# Substitutions in a minibinder against a HIT domain-containing protein

The starting design was a 78-residue minibinder that met its target, a HIT domain-containing protein, mainly through a helix and a strand.

Target sequence: MNCVYCGNLEIKERAIMKNDLAFAFLTNIPITPGHTLISPLRCIKTMEELSKRELEDIMNMRTILCAGLKKLYGEEGFNFAWNEGEMAGQSVPHFHLHIVPRKEGDSGIREYEPRKFLYRPGSREKTPESELAKMAEEIKIALDENYG

Starting binder: NDDYDLEEEVIEYDNQKDLDTKAFIDIFLDIRPAVRKKLKEVLDKYGDDLLDFSHQVIINDDGKGRVKVYIFYIYRRR

Predicted complex (target, then binder):
């Protein structure tokens, strides 16, 4: 089964980076600017299915992305999140780690509203694909300056 | 009409250390068995009346690495 993340067809223009077992791209319904997703290349639904190597690759990619996002947007911190199951808000059946840049005064929803944080369908407007493509390119440039 | 209940439970980890790659991996690996244990408890209690079991993990990296695992389940009320 091909989900919207597999093959990068649906996310091509908002893709940021890829390593041996994982890839990163911008969500089209961000909580804050720079809201990024990291998924394993393998199409698996649950955190239980992740191998240790996949987890290591995802978390290494997280570190690289957070450094670049902090450089580009000046974030003071991040929320990290994932959902498993439709009731929790997993709308795409492919595991993905959310990286949500946060700074004081930002307009994004806070984690203390758990069912609304990632779950509420239709709660956020889609960001135009052309804007996402521009943001993805800016992030790629910031990552190249760090890791070159 | 069948009546259903939605339950929300939270498991909290109060991590006072910076959330580097190793710490994040350790937290992730701790969450898997905690969720598995809770699923077993809910299945033992509700059996065939359990209709859905889901979870959401939120990690706040504001210098303290606070972790919350929200567990959601729906079961048929008898």
């Amino acid at each position: 089964m091909n989900c919207v993340y597999c093959g990068n067809l649906e996310i091509k223009e908002r893709a940021i980076m890829k390593n041996d077992l994982a890839f990163a791209f911008l969500t089209n319904i961000p909580i804050t600017p720079g809201h990024t997703l990291i998924s394993p290349l393998r199409c698996i639904k649950t955190m239980e299915e992740l191998s240790k190597r996949e987890l290591e690759d995802i978390m290494n990619m997280r570190t690289i992305l957070c450094a670049g996002l902090k450089k580009l947007y000046g974030e003071e911190g991040f929320n990290f999140a994932w959902n498993e199951g439709e009731m929790a808000g997993q709308s795409v059946p492919h595991f993905h780690l959310h990286i949500v840049p946060r700074k004081e005064g930002d307009s994004g929803i806070r984690e203390y509203e758990p069912r609304k944080f990632l779950y509420r369908p239709g709660s956020r407007e889609k960001t135009p694909e052309s804007e996402l493509a521009k943001m993805a390119e800016e992030i790629k440039i910031a990552l190249d300056e760090n890791y070159g | 009409n069948d009546d259903y209940d939605l339950e929300e439970e939270v498991i909290e980890y109060d991590n006072q250390k910076d959330l580097d790659t190793k710490a994040f991996i350790d937290i992730f690996l701790d969450i898997r068995p905690a969720v598995r244990k809770k699923l077993k408890e809910v299945l033992d209690k509700y059996g065939d009346d359990l209709l859905d079991f889901s979870h959401q993990v939120i990690i706040n990296d504001d210098g303290k690495g606070r972790v919350k695992v929200y567990i959601f389940y729906i079961y048929r009320r008898r």

All structures and binding outcomes here were computed, and none was checked by experiment.

The binder's second strand paired through backbone hydrogen bonds with target Phe78, Phe80, Trp82 and Glu84. Its helix laid Phe24, Ile25 and Phe28 on a hydrophobic surface that included target Met47, Leu55, Met59 and Trp82, while its Arg32 and Arg36 formed salt bridges with target Glu48.

Each design was built on the baseline, the best design so far, and its substitutions were carried forward only if it ranked higher. Below, target residues are marked as such, and all others belong to the binder.

## L6N and R32K

Leu6, on the first strand, touched target Met87. Arg32 packed against target Met47 and Glu48 and paired with the latter's charge. The substitutions left the complex's predicted stability about unchanged. Asn6 and Lys32 kept the packing, but the salt bridge disappeared, suggesting that it was dispensable.

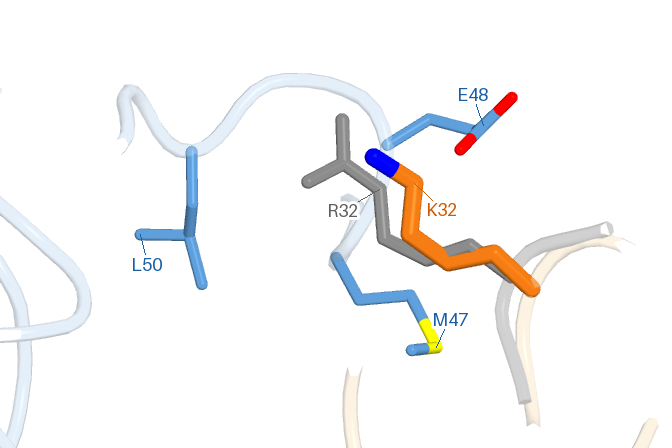
R32K is shown with the old side chain in gray, the new one in orange, and target Met47, Glu48 and Leu50 in blue. Each close-up shows one of several predicted models, with close polar atoms joined by dashes; only those that persist from model to model count as bonds in the text.

## D20R, R36Q, I58V and F72Y

Asp20, in a loop, grazed target Arg62, and Arg36 paired with target Glu48. Ile58 touched target Phe117, while Phe72, on the third strand, met target Met87, Ala88 and Arg115. Against the baseline, this design ranked lower for predicted binding. Val58 and Tyr72 kept their partners, but neutral Gln36 only packed on target Glu48. Losing that charge pair, or placing Arg20 near a target arginine, may have hurt, though neither was isolated.

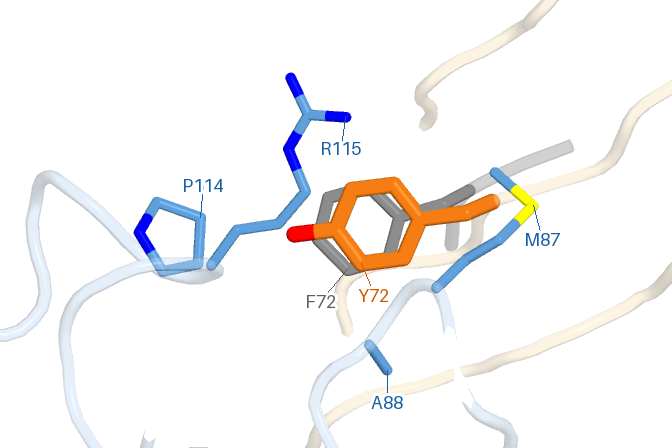
F72Y is shown with target Met87, Ala88, Pro114 and Arg115.

## I31K and H55Y

Ile31, on the helix, lay against target Met47 and Trp82. His55, on the pairing strand, touched target Met47 and Glu84. Predicted binding worsened sharply. Lys31 found no stable partner, and Tyr55 hydrogen-bonded to target Glu84 but left target Met47. A charge and a hydroxyl probably suited this hydrophobic patch poorly, although their shares of the loss were unknown.

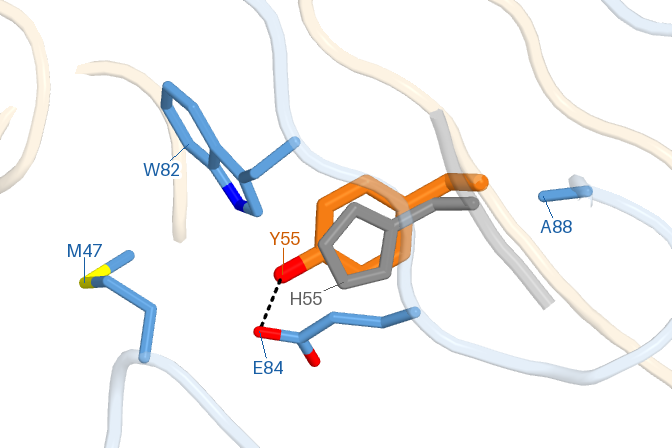
H55Y is shown with target Met47, Trp82, Glu84 and Ala88.

## R36K and V57Y

Arg36 formed its salt bridge with target Glu48, and Val57 both packed and paired backbones with target Trp82. The substitutions seemed to diminish predicted affinity. Lys36 preserved the bridge and Tyr57 added contact with target Glu84, but Phe28 lost target Leu50 and Leu55, and Ile31 lost target Met47. The bulky ring may have displaced the helix.

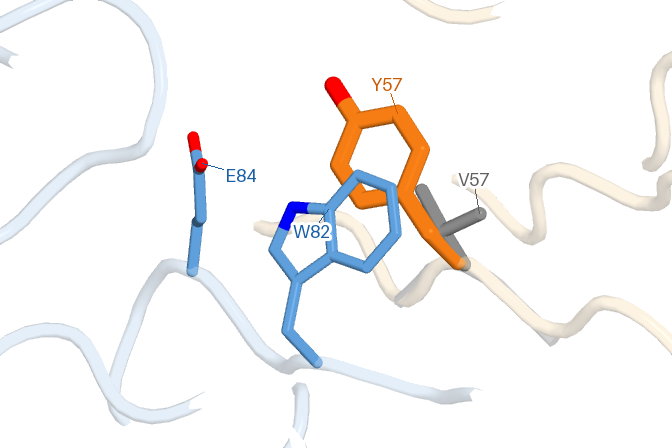
V57Y is shown with target Trp82 and Glu84.

## V57M and R66N

Val57 sat against target Trp82, whereas Arg66, on the third strand, had no lasting target contact. This design was expected to bind less well than the baseline. Met57 kept valine's contacts, Asn66 made none, and Ile59 lost its packing on target Trp82. Together with the tyrosine result, this suggested that position 57 preferred a compact, β-branched residue, a type well suited to strands.

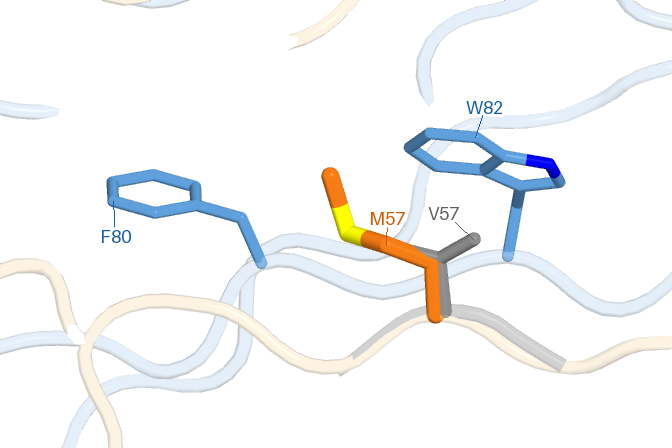
V57M is shown with target Phe80 and Trp82.

## H55F and N60I

His55 packed on target Met47 and Glu84, and Asn60, farther along the strand, only brushed target Phe78 and Asn79. The substitutions stabilized the modelled complex, and this design became the baseline. Phe55 kept histidine's contacts, including the backbone bond to target Glu84, and Ile60 reached target Tyr112. Phenylalanine plausibly offered the methionine a nonpolar ring without tyrosine's hydroxyl, but isoleucine's new packing could equally have explained the gain.

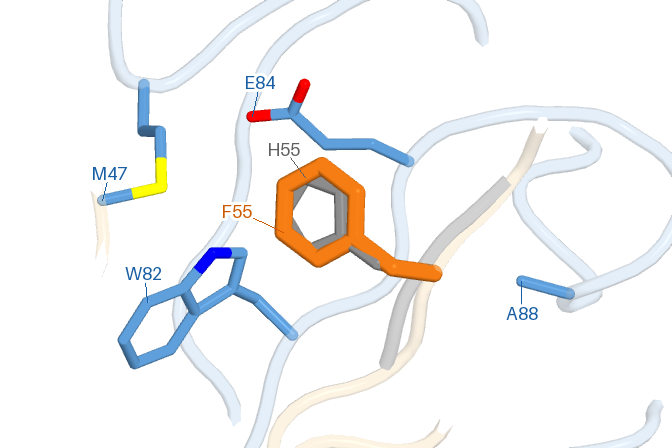
H55F is shown with target Met47, Trp82, Glu84 and Ala88.

## R32Y and S54Y

In the new baseline, Arg32 packed on target Met47 and Glu48 and hydrogen-bonded to the backbone of target Met47 and Leu50. Ser54, on the pairing strand, nestled against target Gly85, Met87 and Ala88. The design ranked below the baseline for predicted binding. Tyr32 gave up those backbone bonds for a hydrogen bond to target Glu84, and Tyr54 abandoned its partners for target Tyr119. Thr21 also lost its bond to target Thr63. The space at position 54 was probably too tight for a ring.

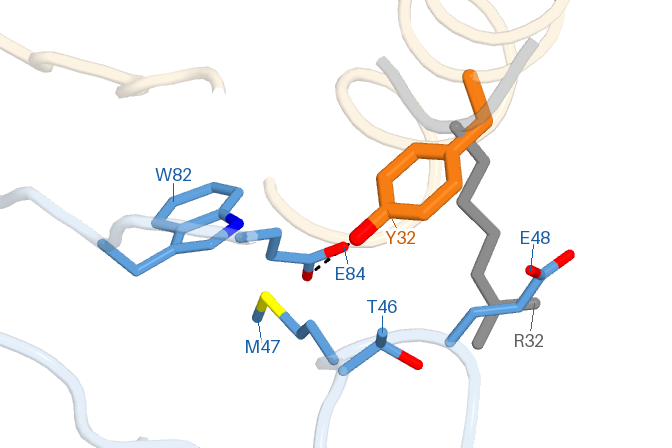
R32Y is shown, with the old binder laid onto the new pose, beside target Thr46, Met47, Glu48, Trp82 and Glu84.

## D20T, L29Y, S54A and I74L

Asp20 lay at the fringe of target Arg62, and Leu29, on the helix, touched target Leu55. Ser54 faced target Gly85, Met87 and Ala88, and Ile74, on the third strand, touched target Met87. Predicted binding improved, so all four substitutions entered the baseline. Thr20, Tyr29 and Ala54 kept their predecessors' partners, Leu74 loosened from target Met87, and Arg32 regained its salt bridge. Alanine may have fitted the tight, largely nonpolar site better than serine, but no substitution could be credited alone.

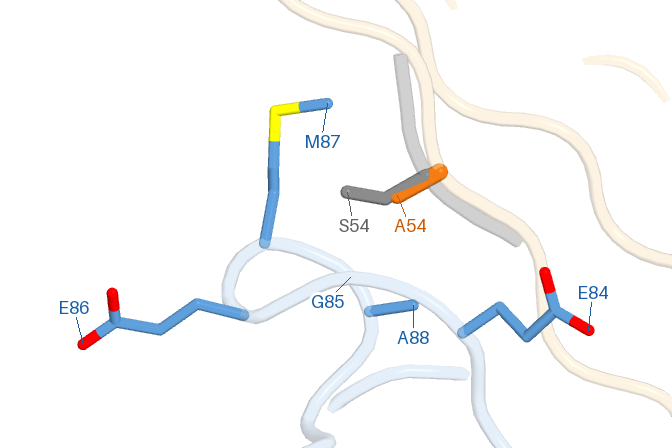
S54A is shown with target Glu84, Gly85, Glu86, Met87 and Ala88.

## A54S and F55H

These substitutions restored the starting residues where Ala54 met target Gly85, Met87 and Ala88, and Phe55 met target Met47 and Glu84. They appeared to weaken predicted affinity. Ser54 and His55 touched the same partners, although Phe28 lost target Phe95. The reversal supported the nonpolar pair over the polar one without showing which member mattered more.

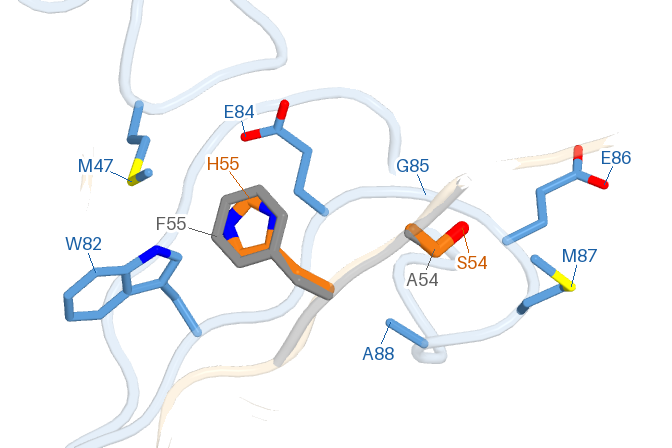
F55H and A54S are shown with target Met47, Trp82, Glu84, Gly85, Glu86, Met87 and Ala88.

## A54N and F55S

Ala54 again rested on the stretch around target Met87, and Phe55 on target Met47 and Glu84. This design was predicted to fall behind the baseline. Asn54 hydrogen-bonded to the backbone of target Glu86 and Met87, while Ser55 retained only its backbone bond to target Glu84. The added polar bonds apparently could not make up for the ring's lost packing.

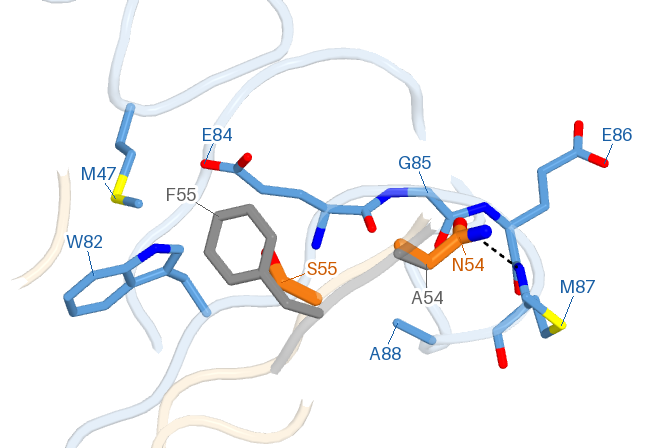
A54N and F55S are shown with target Met47, Trp82, Glu84, Gly85, Glu86, Met87 and Ala88.

## L6M and D61K

Leu6 touched target Met87. Asp61, at the far end of the strand pairing, bonded to the backbone of target Phe78 and packed on target Phe80. The substitutions destabilized the modelled complex. Met6 added contact with target Arg115, while Lys61 kept the backbone bond but left target Phe80, and Arg32 lost its salt bridge. A long, positive side chain may have been a poor fit at position 61.

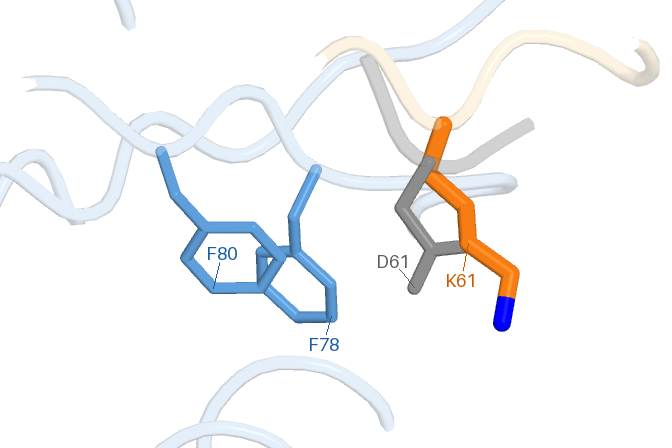
D61K is shown with target Phe78 and Phe80.

## R32E and Q56N

Arg32 packed on target Met47 and paired with target Glu48. Gln56, on the pairing strand, hydrogen-bonded to target Asn83 and the backbone of target Pro114. Compared with the baseline, the design ranked lower for predicted binding. Asn56 held target Asn83 and bonded to the backbone of target Trp82, while Glu32 placed a negative charge close to target Glu48. Repulsion was a likely cause, though the shorter amide may have contributed.

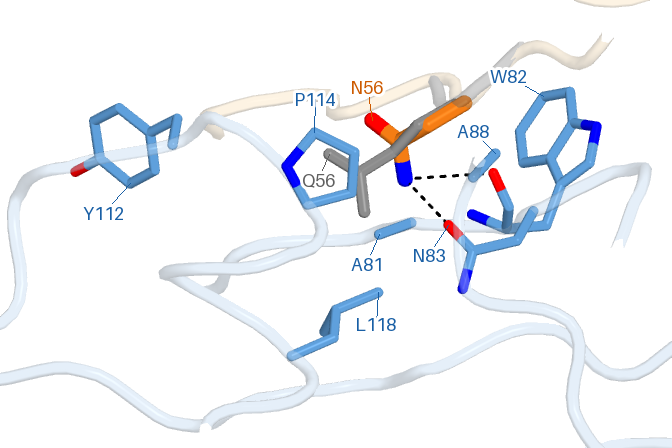
Q56N is shown with target Ala81, Trp82, Asn83, Ala88, Tyr112, Pro114 and Leu118.

## I58V and Y70F

Ile58 touched target Phe117, and Tyr70, on the third strand, touched target Pro114. Predicted binding held roughly steady, and the baseline stood. Both new residues kept those partners and added target Tyr112. Trimming a methyl and a hydroxyl seemed tolerable, probably because both side chains still offered nonpolar surface.

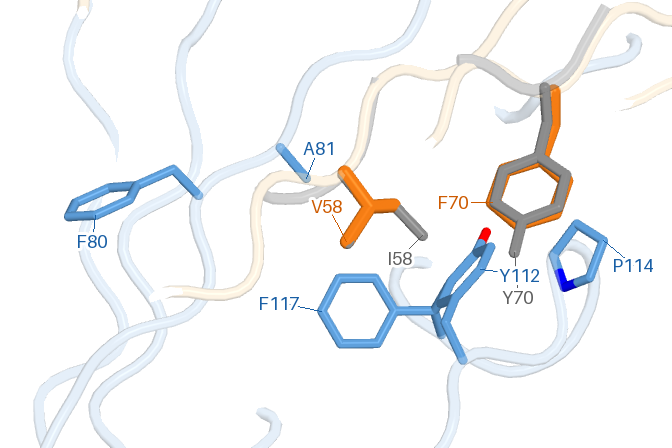
I58V and Y70F are shown with target Phe80, Ala81, Tyr112, Pro114 and Phe117.

## E8R and D61R

Glu8, on the first strand, packed on target Pro114, while Asp61 engaged target Phe78 and Phe80. The substitutions seemed to reduce predicted affinity. Arg8 gained a salt bridge with target Glu113, but Arg61 lost the backbone bond and merely skimmed the target strand. As with lysine, a long, positive residue at position 61 may have loosened this end of the interface.

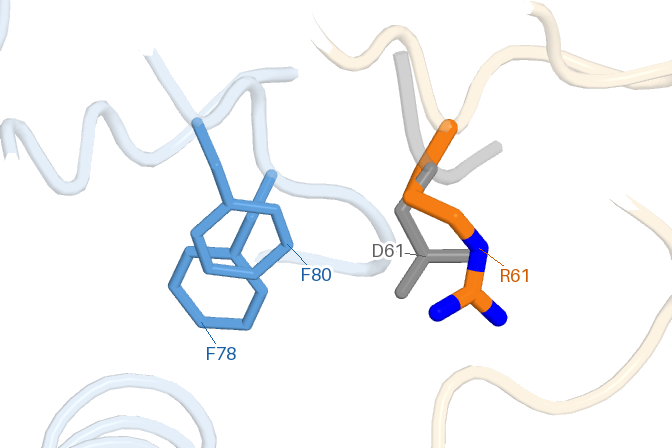
D61R is shown with target Phe78 and Phe80.

## I59V and L74R

Ile59 packed and paired backbones with target Phe80, and Leu74 only grazed target Met87. The design was expected to bind about as well as the baseline, which was retained. Val59 preserved both interactions, as suited another β-branched residue, and Arg74 packed on target Met87, perhaps through its aliphatic stem.

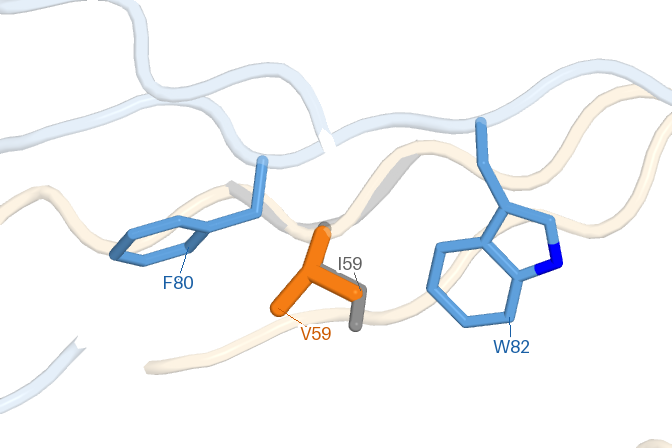
I59V is shown with target Phe80 and Trp82.

## D18P and P33D

Neither Asp18, in a loop, nor Pro33, in the helix, had a lasting target contact. The substitutions stabilized the modelled complex and were carried forward. Neither new residue engaged the target, and Arg32 lost its salt bridge, so contacts did not explain the gain. Proline can stiffen a loop but disrupts a helix, so moving it may have helped the binder's own fold.

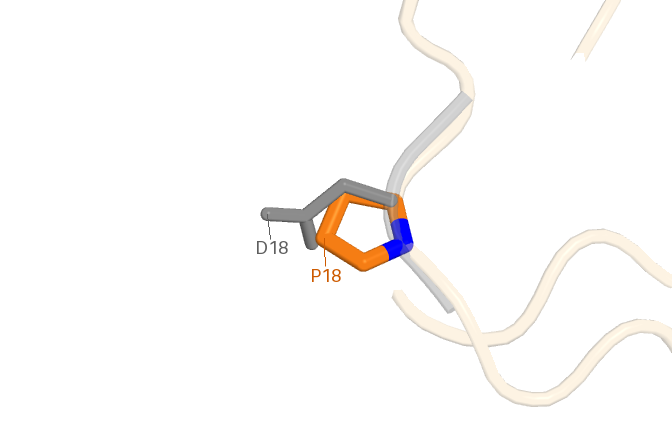
D18P is shown, with no target residue close enough to draw.

## L6V and Y13F

On the first strand, Leu6 touched target Met87, while Tyr13 had no regular partner on the target. The design ranked about level with the baseline for predicted binding and was not adopted. Neither Val6 nor Phe13 held a target contact, suggesting that leucine's packing had contributed little.

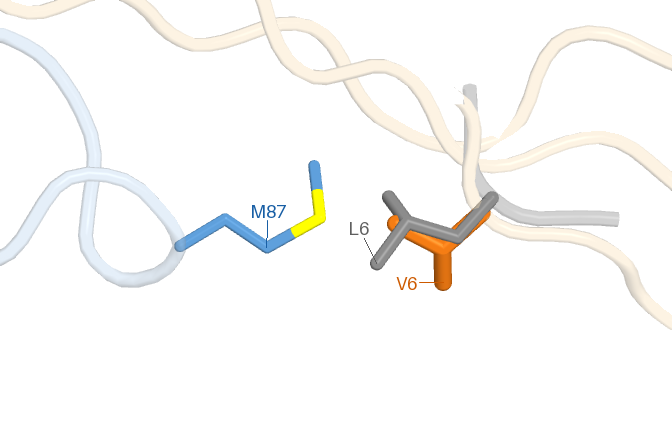
L6V is shown with target Met87.

## D30K and R66H

Asp30, on the helix, and Arg66, on the third strand, both lacked persistent target contacts. Predicted binding improved, and this design became the baseline. Lys30 and His66 also stayed clear of the target. Elsewhere, Tyr4 reached target Met87 and Arg115, Leu6 moved to target Pro114, and Phe24 and Tyr70 lost some packing. Any benefit was probably indirect, and its cause remained unclear.

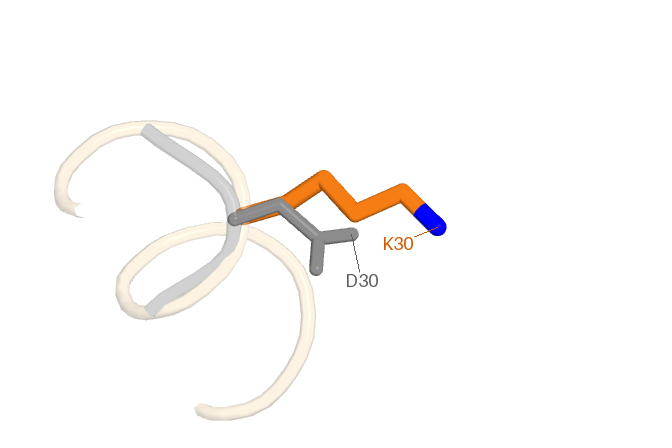
D30K is shown, with no target residue near enough to draw.

## I31L and R76H

Ile31 packed on target Trp82. Arg76, on the third strand, touched target Met87 and lay near the like charge of target Arg115. The design was predicted to come out about even with the baseline, which stayed in place. Leu31 kept the hydrophobic contact that lysine had lost, and His76 kept its packing without the close like charges. That repulsion had apparently cost little.

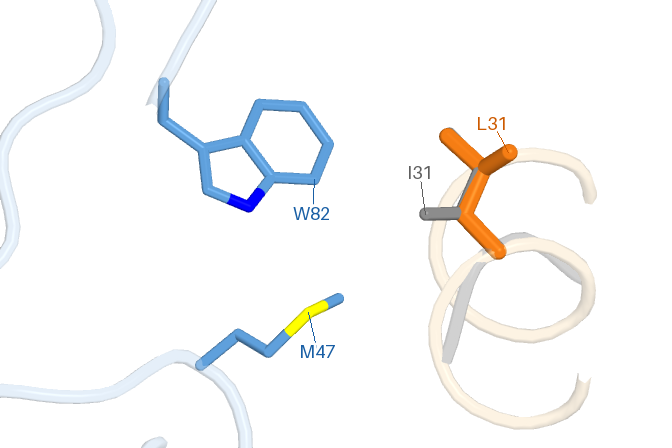
I31L is shown with target Met47 and Trp82.

## The best design

The best design carried D18P, D20T, L29Y, D30K, P33D, S54A, H55F, N60I, R66H and I74L. It ranked far above the starting design for predicted binding, and its interface was modelled with confidence.

Final binder: NDDYDLEEEVIEYDNQKPLTTKAFIDIFYKIRDAVRKKLKEVLDKYGDDLLDFAFQVIIIDDGKGHVKVYIFYLYRRR

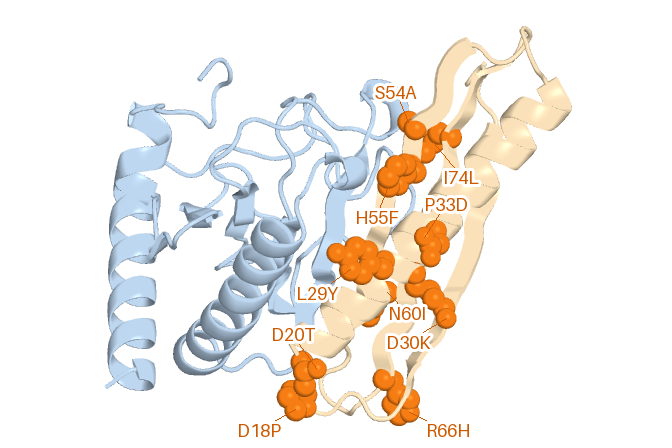
The final complex is shown with the target in pale blue, the binder in pale orange, and side chains that differ from the start as orange spheres.

## What this target wants from a binder

The predictions favored a strand paired with target Phe78, Phe80, Trp82 and Glu84, beside a helix covering the hydrophobic surface around target Met47, Leu55 and Met59. Phe24, Ile25 and Phe28 anchored that helix but were never varied. Position 31 suited isoleucine or leucine against target Trp82, and positive residues at 32 and 36 complemented target Glu48, although the salt bridge from 32 was not essential.

Along the strand, the models favored alanine at 54, glutamine at 56, valine at 57 and aspartate at 61. They also favored phenylalanine at 55 against target Met47, isoleucine or valine at 58 and 59, and isoleucine at 60 against target Tyr112. Away from the interface, proline in the loop rather than the helix accompanied a predicted gain.

Designs fared worse with lysine at 31, glutamate or tyrosine at 32, bulky or polar residues at 54, polar ones at 55, larger ones at 57, or long positive ones at 61. Because substitutions always came in groups, each preference remained an inference. Overall, the predictions favored close nonpolar packing and intact strand pairing over additional polar bonds.